User: The target is sirohydrochlorin cobaltochelatase from Planctomycetota, possibly one domain of it. Where does my antibody Fv sit on it?

Target: MSAAILLIAHGSRRPAANQDLVQLAVMLRPKVPGKIVEVAYLELAEPTIPEGLEKCRQSGAREIDMLPWFLSAGSHVTDDLSRFRDQFASEHPGLTVTLRPPVGLHPLMTDILLARLGERL

Starting Fv: VH: QVQLVQSGAEVKKPGASVKVSCKAFGYTFTDYGIHWVRQAPGQGLEWVGWIDSNSGYTNYAQKFQGRVTMTRDTSISTAYMELSRLRSDDTAVYYCARKEEFFLYWDIWGQGTMVTVSS VL: DIQMTQSPSSVSASVGDRVTIACRASESIRSRLNWYQQRPGKAPQLLIYAADDLQSGVPSRFSGSGSGTDFTLTINSLQPEDFATYYCQQQFGPTKTFGGGTKLEIK

Here is the predicted structure of the unmutated complex.
């Protein structure tokens, strides 16, 4: 049974910002061998979340984890993501779609902050 | 200059197949997707499907599932659409169009290829 | 597939008139709607993307509005070159459906 991760960003009119999610997927793939890793954007860029979910399904995934790359997610964004999950699951019985917590307030974030303190722009 | 150049007009009998080509010029072919849209005489536009030029990932409109195959050859910057088991209502002009990178934006269209299906 | 309903199917107008064309989606597509102009015998040309963003080189007399399910294309002060067929298209779902088109004819 194949599993997929759909990394989700808000999306931006600036292509460089959208490219960061693509590069994150490249970095993640070696850490999850055998899993499908795709990207999607809530706004302002493609693929859209329905497109990303479909790409995961067509690639053979029977389990899809929606993983938001957000520092924080308000209730409106969480509601939107939940609706995408529910709509896609209803269209494809037997497929499991799970919405995971955003990156946000994870304990590992402090390690990232400490690493950044030593870097120059 | 950026452009898409399609293969010439085709006349086919019902039950046959047709393969239309779309060759890209003036940009990096693998950075953009190719969408296919058709238009029957006097009718509106109908999306057929698309192919990611880099990965080869495809997605098709439900109506064409099982009859259409989209492929590409990155060495010659060319996308292909093959439609099988042709019917008279497949008679249309078939366009290819380039998909804008991250935005919802199809900016360059081919000139169109007339496919006529008649007995 | 997300269905797109365009109205009216045709409209007659004179040079200088203001015309509005409506497009409705069968479900919310947020702002992921494009407008195309097609002249006879030509491929469609993009006018507006993301509901209200004007494509480069398109005259400012064209404007788009709307979000969710209801969208409008407005042409202020029609010019002779504006008599064409106009299509809306959603790019929200995995499939990319068009409206049925609106033919804009000279009165």
């Amino acid at each position: 049974m194949s599993a997929a991760i759909l990394l989700i960003a808000h999306g931006s009119r600036r292509p460089a910002a959208n490219q960061d999610l693509v590069q994150l997927a490249v970095m993640l793939r070696p850490k999850v061998p055998g899993k499908i890793v795709e990207v999607a954007y809530l706004e302002l860029a493609e693929p859209t979340i329905p497109e990303g979910l479909e790409k995961c399904r067509q690639s053979g995934a029977r389990e899809i984890d929606m993983l938001p790359w957000f520092l924080s997610a308000g209730s409106h964004v969480t509601d939107d993501l939940s609706r995408f999950r529910d709509q896609f699951a209803s269209e494809h019985p037997g497929l499991t779609v799970t919405l995971r917590p955003p990156v946000g307030l994870h304990p590992l974030m402090t390690d990232i902050l400490l690493a950044r303190l030593g870097e120059r722009l | 200059q950026v452009q898409l150049v399609q293969s010439g007009a085709e006349v086919k009998k019902p039950g046959a197949s047709v393969k239309v080509s779309c060759k890209a010029f003036g940009y990096t072919f693998t950075d953009y997707g190719i969408h296919w849209v058709r238009q029957a005489p006097g009718q509106g536009l109908e999306w057929v499907g698309w192919i990611d030029s880099n990965s080869g990932y495809t997605n098709y409109a439900q109506k064409f599932q099982g009859r259409v195959t989209m492929t590409r050859d990155t060495s010659i910057s060319t996308a292909y659409m093959e439609l099988s088991r042709l019917r008279s209502d497949d008679t249309a002009v078939y366009y290819c169009a380039r998909k804008e990178e991250f935005f919802l934006y199809w900016d360059i269209w081919g000139q169109g290829t007339m496919v006529t299906v008649s007995s | 597939d997300i269905q797109m309903t365009q109205s009216p199917s045709s409209v007659s107008a004179s040079v200088g008139d203001r015309v509005t064309i409506a497009c409705r989606a069968s479900e919310s597509i947020r702002s992921r709607l494009n407008w195309y102009q097609q002249r006879p015998g030509k491929a469609p040309q993009l006018l507006i993307y993301a509901a209200d963003d004007l494509q480069s080189g398109v005259p400012s007399r064209f404007s788009g509005s709307g979000s969710g399910t209801d969208f409008t294309l407005t042409i202020n002060s029609l010019q002779p070159e504006d008599f064409a067929t106009y299509y809306c298209q959603q790019q929200f779902g995995p499939t990319k459906t068009f409206g049925g088109g609106t033919k804009l004819e000279i009165k």

Advisor: The site centres on a loop from target Leu42 to Thr48, which carries the acidic Glu43 and Glu46, and extends to Tyr41 and the surrounding helices. All structures and outcomes here are computed predictions, with nothing measured experimentally. Numbering runs sequentially along each chain rather than by an antibody scheme.

User: Is binding better after heavy-chain p.Phe102Trp, or not?

Advisor: Not. It is predicted to be far worse. In CDR-H3, Phe102 nestles against target Pro15, Asn18, Gln19, Val22 and Tyr41, while its backbone hydrogen-bonds to that of Glu46. The candidate has no reliable placement, so the larger indole may not fit.

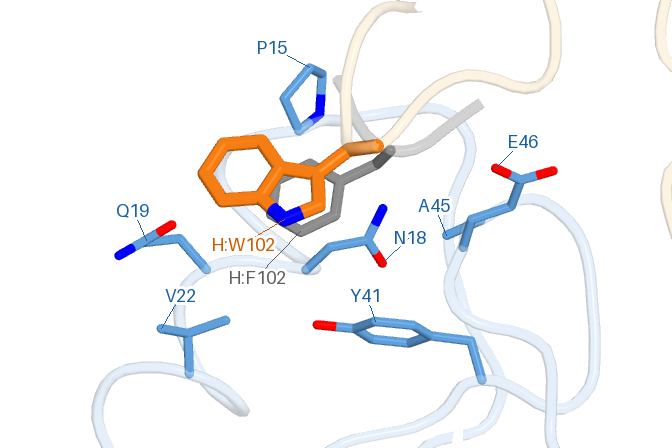
Heavy-chain p.Phe102Trp, old side chain gray and new orange, with target residues including Pro15, Val22 and Tyr41 in blue. Here and below, any dashes link polar atoms that lie close in one sampled model; only those that persist from model to model count as bonds in the text.

User: Would heavy-chain p.Phe102Glu with p.Leu104Val tighten or loosen the grip?

Advisor: Loosen it greatly, the prediction says. A charge replaces the packed ring, and Leu104, which rests on target Glu46, is shortened. No dependable complex emerges, and either mutation could be responsible.

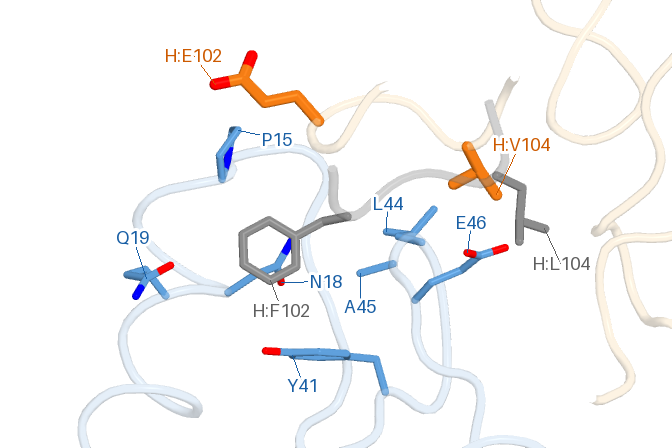
Heavy-chain p.Phe102Glu and p.Leu104Val laid onto the parent's pose, beside target Tyr41 and Glu46.

User: Is light-chain p.Pro94Ile worth synthesizing for tighter binding?

Advisor: No, its predicted binding is much worse. Pro94 in CDR-L3 lies against target Pro50 and Glu54. With isoleucine the docking is uncertain, perhaps because proline's rigidity shapes this loop.

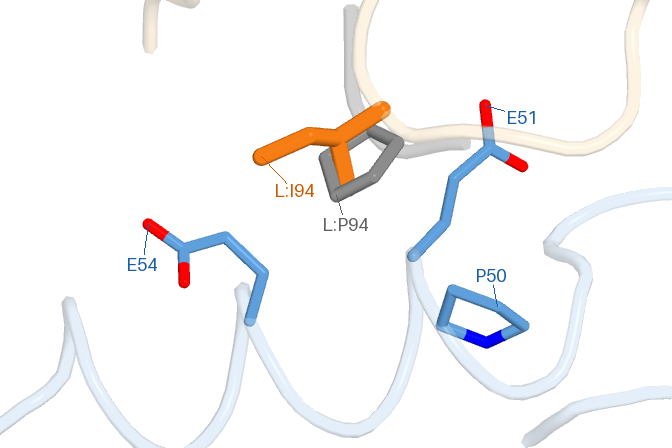
Light-chain p.Pro94Ile with target Pro50, Glu51 and Glu54.

User: Where does light-chain p.Phe92Val stand relative to the parent sequence?

Advisor: Far behind in predicted binding. Phe92 in CDR-L3 touches target Pro50 and Phe84, and its backbone hydrogen-bonds to Thr48. This candidate cannot be placed with confidence; valine may be too short to cover that hydrophobic patch.

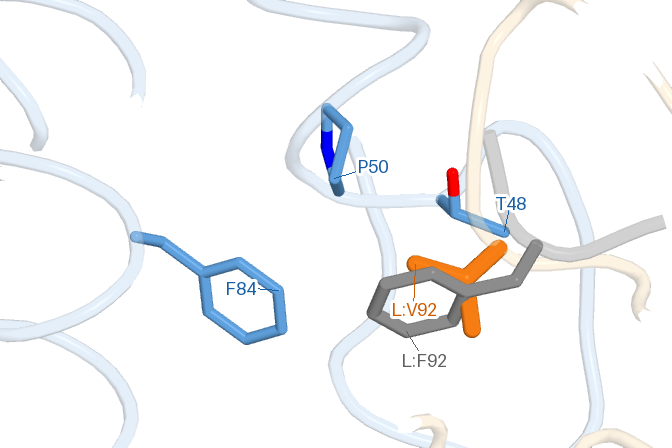
Light-chain p.Phe92Val with target Thr48, Pro50 and Phe84.

User: Identify the impact of light-chain p.Arg32Trp with p.Phe92Tyr.

Advisor: Computed binding strength falls sharply. Arg32 in CDR-L1 hydrogen-bonds to the backbone of target Tyr41, Leu42 and Ala45, and leans on Glu43 and Thr48. Both mutations add bulk, but the pose is unreliable and their effects cannot be separated.

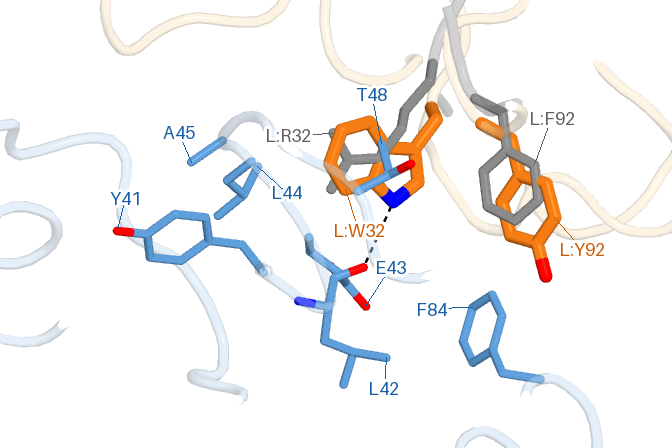
Light-chain p.Arg32Trp and p.Phe92Tyr with target Glu43, Thr48 and Phe84.

User: Would heavy-chain p.Phe103Gln bind weaker than the parent sequence, or stronger?

Advisor: Stronger, by prediction, so this candidate becomes the parent sequence. Either residue at this CDR-H3 position only grazes target Glu46, and heavy-chain Leu104 loses its packing there. The contacts do not explain the gain.

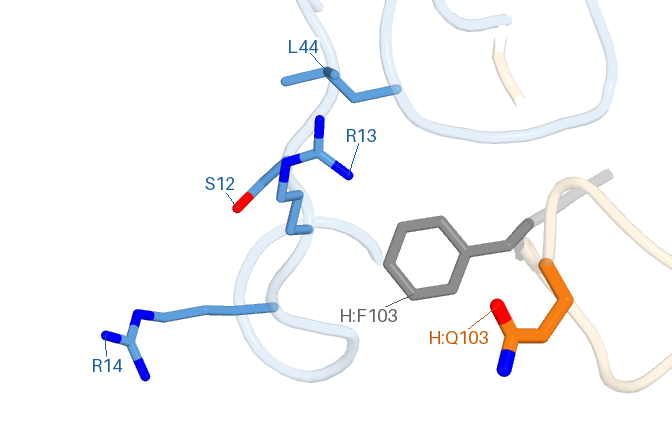
Heavy-chain p.Phe103Gln with target Arg13, Arg14 and Leu44.

User: Is binding better after heavy-chain p.Tyr57Gln?

Advisor: No, it is modelled as far worse. Tyr57 in CDR-H2 lies along the target helix at Lys55 and Gln58. Glutamine yields no trustworthy pose, suggesting that the broad ring surface matters.

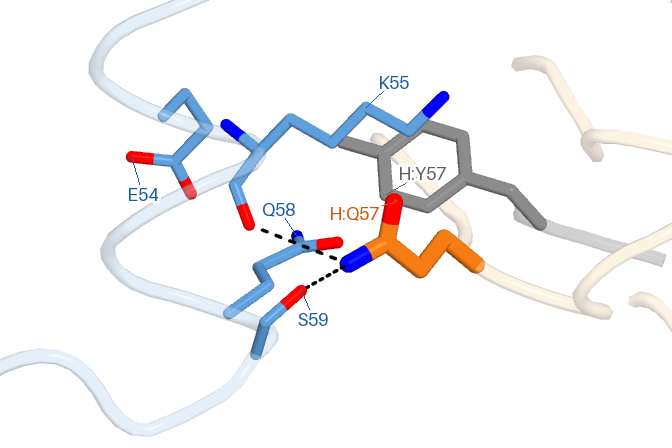
Heavy-chain p.Tyr57Gln with target Lys55 and Gln58.

User: Would heavy-chain p.Leu104Phe tighten or loosen the grip?

Advisor: It is expected to loosen it considerably. In the current parent sequence, Leu104 sits against target Leu44 and Ala45. The candidate's placement is doubtful, possibly because a rigid ring crowds that loop.

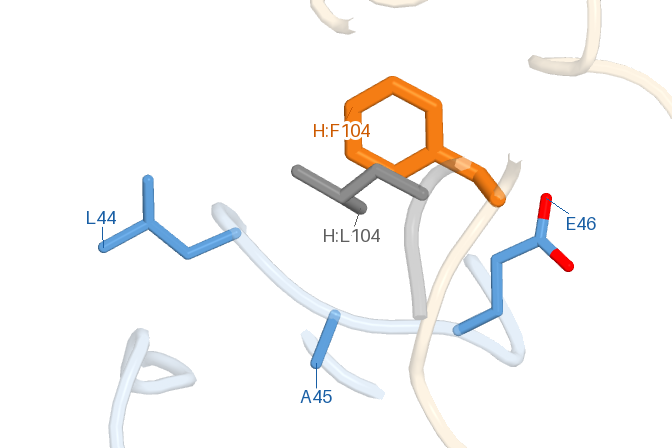
Heavy-chain p.Leu104Phe with target Leu44, Ala45 and Glu46.

User: Is heavy-chain p.Leu104Met with light-chain p.Arg32Pro worth synthesizing?

Advisor: No, it is predicted to bind worse. Methionine keeps the packing on target Leu44 and Ala45 and adds Glu46, but proline makes no lasting contact. Gains elsewhere, including a salt bridge from light-chain Lys96 to target Glu46, apparently fail to compensate. Losing arginine's contacts is a plausible cause, though neither mutation appears alone.

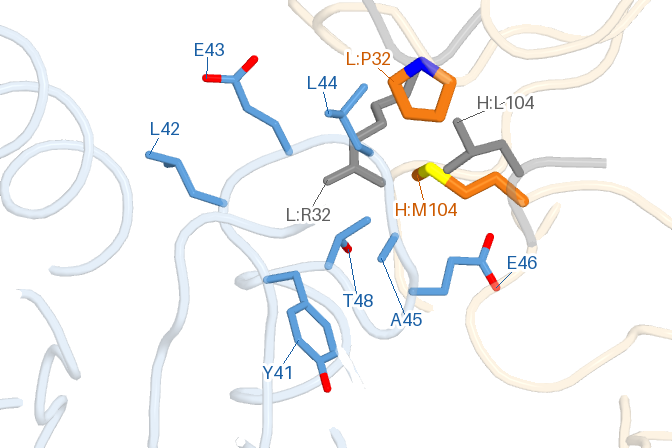
Heavy-chain p.Leu104Met and light-chain p.Arg32Pro with target Tyr41 through Glu46.

User: Where does light-chain p.Arg32Phe stand against the parent sequence?

Advisor: Far ahead in predicted binding, and it is carried forward. Phenylalanine gives up the hydrogen bonds to the target backbone but still presses against Glu43 and Thr48. Light-chain Gln91 now touches and hydrogen-bonds to target Glu46. Light-chain Glu27 gains a hydrogen bond to target Gln87 and is no longer near the like charge of target Glu91. The ring may let the light chain settle more favorably.

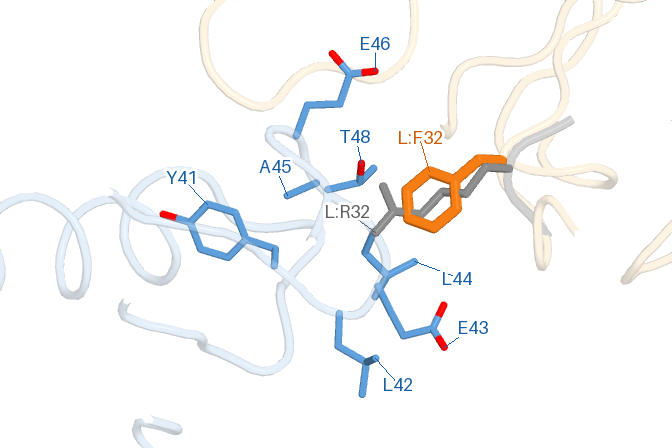
Light-chain p.Arg32Phe with target Glu43, Glu46 and Thr48.

User: Identify the impact of light-chain p.Arg30Leu.

Advisor: Predicted binding strength drops steeply. Arg30 in CDR-L1 forms salt bridges with target Glu43 and Asp80 and touches Leu42. Leucine reaches only target Phe84. Although light-chain Phe32 picks up target Leu42, packing seems a poor substitute for those paired charges.

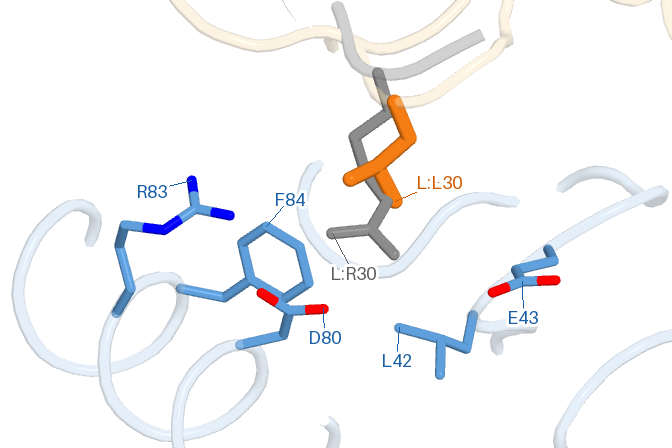
Light-chain p.Arg30Leu with target Glu43, Asp80 and Phe84.

User: Would light-chain p.Phe32Asp bind weaker or stronger?

Advisor: Much weaker, as modelled. The ring against target Glu43 and Thr48 is gone, and no convincing pose remains. A carboxylate is probably repelled by this acidic loop.

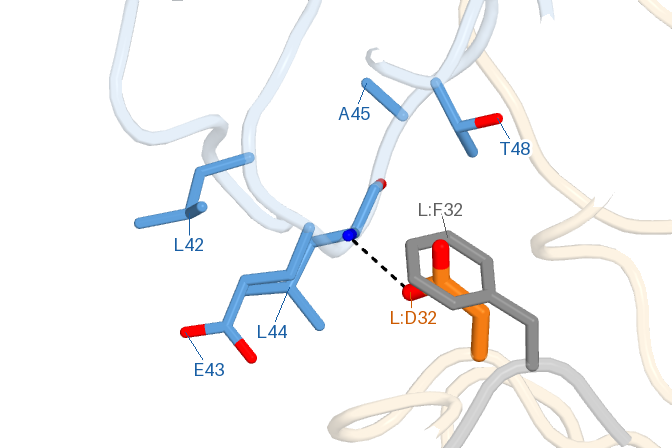
Light-chain p.Phe32Asp with target Leu42, Glu43 and Thr48.

User: Is binding better after heavy-chain p.Tyr57Phe with p.Phe102Leu, or not?

Advisor: Not. The prediction is worse. Phe57 still lies on target Lys55 and Gln58, but lacks the hydrogen bond that tyrosine makes to Gln58 in this parent sequence. Leu102 keeps most of the ring's contacts but misses target Pro15. Either loss could matter.

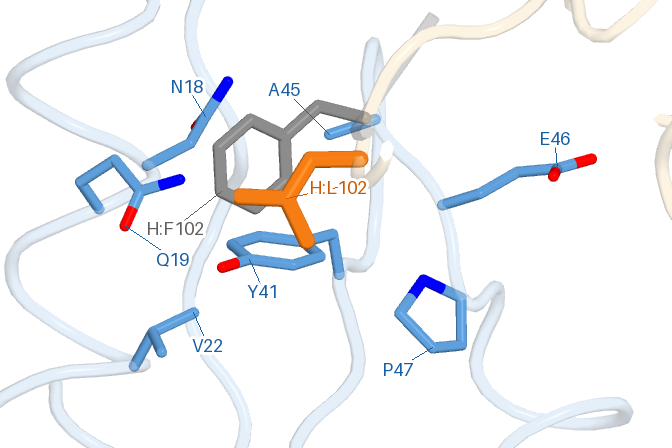
Heavy-chain p.Phe102Leu with target Asn18, Gln19, Val22 and Tyr41.

User: Would heavy-chain p.Asn59Gln with p.Phe102Ser tighten or loosen the grip?

Advisor: Loosen it, according to the prediction. In CDR-H2, Gln59 preserves asparagine's hydrogen bond to target Gln58. Ser102 retains the backbone bond to target Glu46 but none of the ring's packing, and heavy-chain Lys99 stops packing against that glutamate. The lost ring is the likelier cause, though the pairing leaves that open.

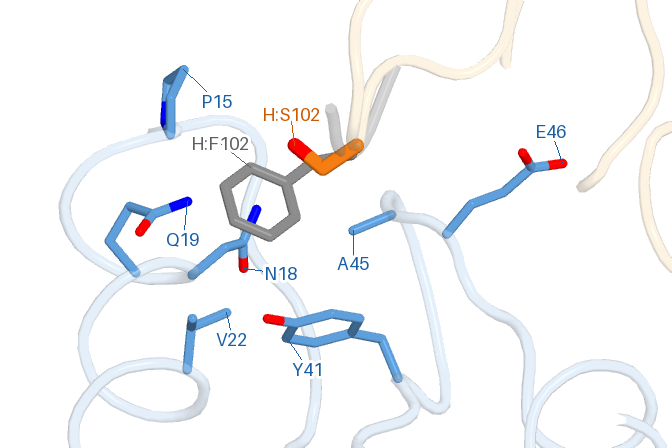
Heavy-chain p.Phe102Ser with target Pro15, Tyr41 and Glu46.

User: Is heavy-chain p.Glu101Gln with light-chain p.Gly93Ser worth synthesizing?

Advisor: Yes, likely: predicted binding improves, and both mutations join the parent sequence. Before and after, position 101 in CDR-H3 only brushes target Gln19 and Val22, and position 93 in CDR-L3 only skims target Glu51. Removing a negative charge near an acidic site or stiffening a loop might help, but the contacts establish neither.

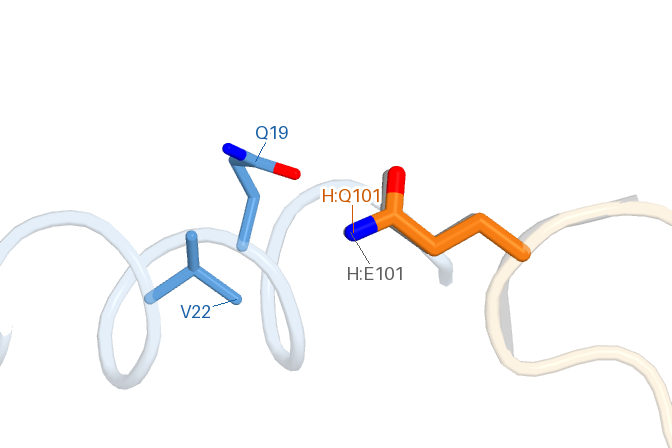
Heavy-chain p.Glu101Gln with target Gln19 and Val22.

User: Where does light-chain p.Phe32Ile stand relative to the parent sequence?

Advisor: Far behind in computed binding. Phe32 here covers target Leu42, Glu43 and Thr48, whereas isoleucine leaves the docking unresolved. Hydrophobicity alone seems insufficient, and a flat ring may fit better than a branched chain.

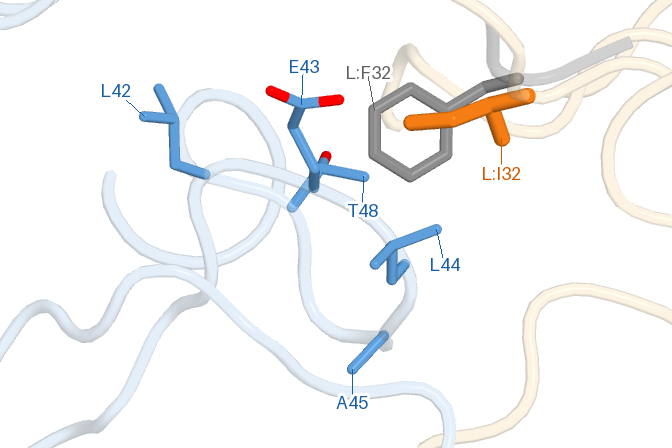
Light-chain p.Phe32Ile with target Leu42, Glu43 and Thr48.

User: Identify the impact of heavy-chain p.Leu104Lys.

Advisor: Expected binding strength decreases greatly. Lysine touches target Leu44, Ala45 and Glu46, as leucine now does, but Glu46 loses its hydrogen bond to light-chain Gln91 and its salt bridge to light-chain Lys96. The added charge may disturb that network.

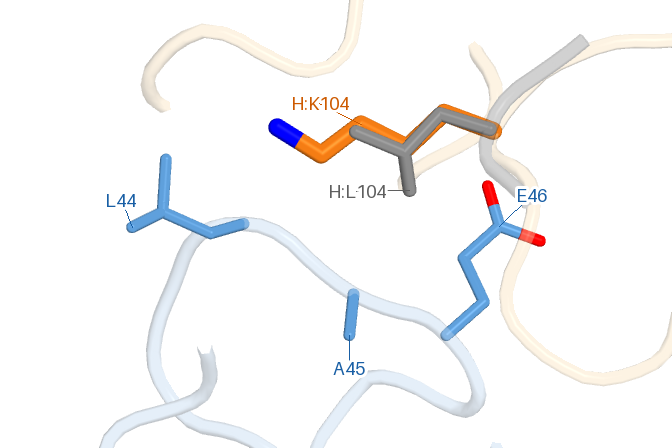
Heavy-chain p.Leu104Lys with target Leu44, Ala45 and Glu46.

User: Which candidate is best overall?

Advisor: The one combining heavy-chain p.Glu101Gln and p.Phe103Gln with light-chain p.Arg32Phe and p.Gly93Ser. It is predicted to bind far better than the start, with a confidently modelled interface.

Final Fv: VH: QVQLVQSGAEVKKPGASVKVSCKAFGYTFTDYGIHWVRQAPGQGLEWVGWIDSNSGYTNYAQKFQGRVTMTRDTSISTAYMELSRLRSDDTAVYYCARKEQFQLYWDIWGQGTMVTVSS VL: DIQMTQSPSSVSASVGDRVTIACRASESIRSFLNWYQQRPGKAPQLLIYAADDLQSGVPSRFSGSGSGTDFTLTINSLQPEDFATYYCQQQFSPTKTFGGGTKLEIK

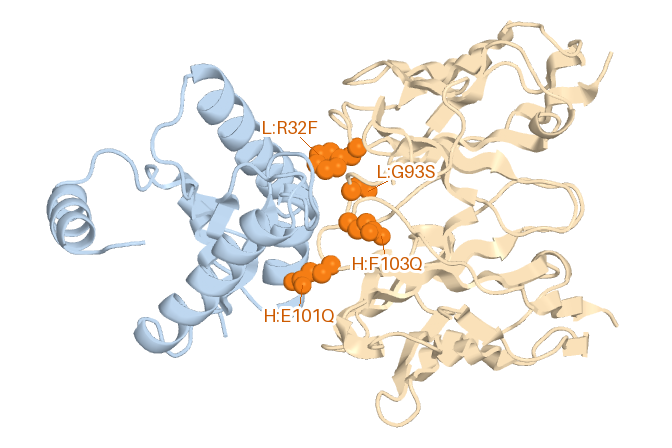
The whole final complex, target pale blue and binder pale orange, with side chains that differ from the start as orange spheres.

User: What does this target want from a binder?

Advisor: The predictions favor well-fitted rings: heavy-chain Phe102 against target Pro15, Val22 and Tyr41, light-chain Phe32 over target Glu43 and Thr48, light-chain Phe92 on target Pro50 and Phe84, and heavy-chain Tyr57 along target Lys55 and Gln58. Heavy-chain Leu104 and light-chain Pro94 complete the packing.

They also favor partners for the target's acids: light-chain Arg30 for Glu43 and Asp80, and heavy-chain Lys99 with light-chain Gln91 and Lys96 for Glu46. Neutral polar residues appear to suit the fringe, at heavy-chain 101 and 103 and light-chain 93.

They argue against enlarging or shrinking the contact rings, removing light-chain Arg30's charge, placing aspartate or isoleucine at light-chain 32, and putting phenylalanine or lysine at heavy-chain 104.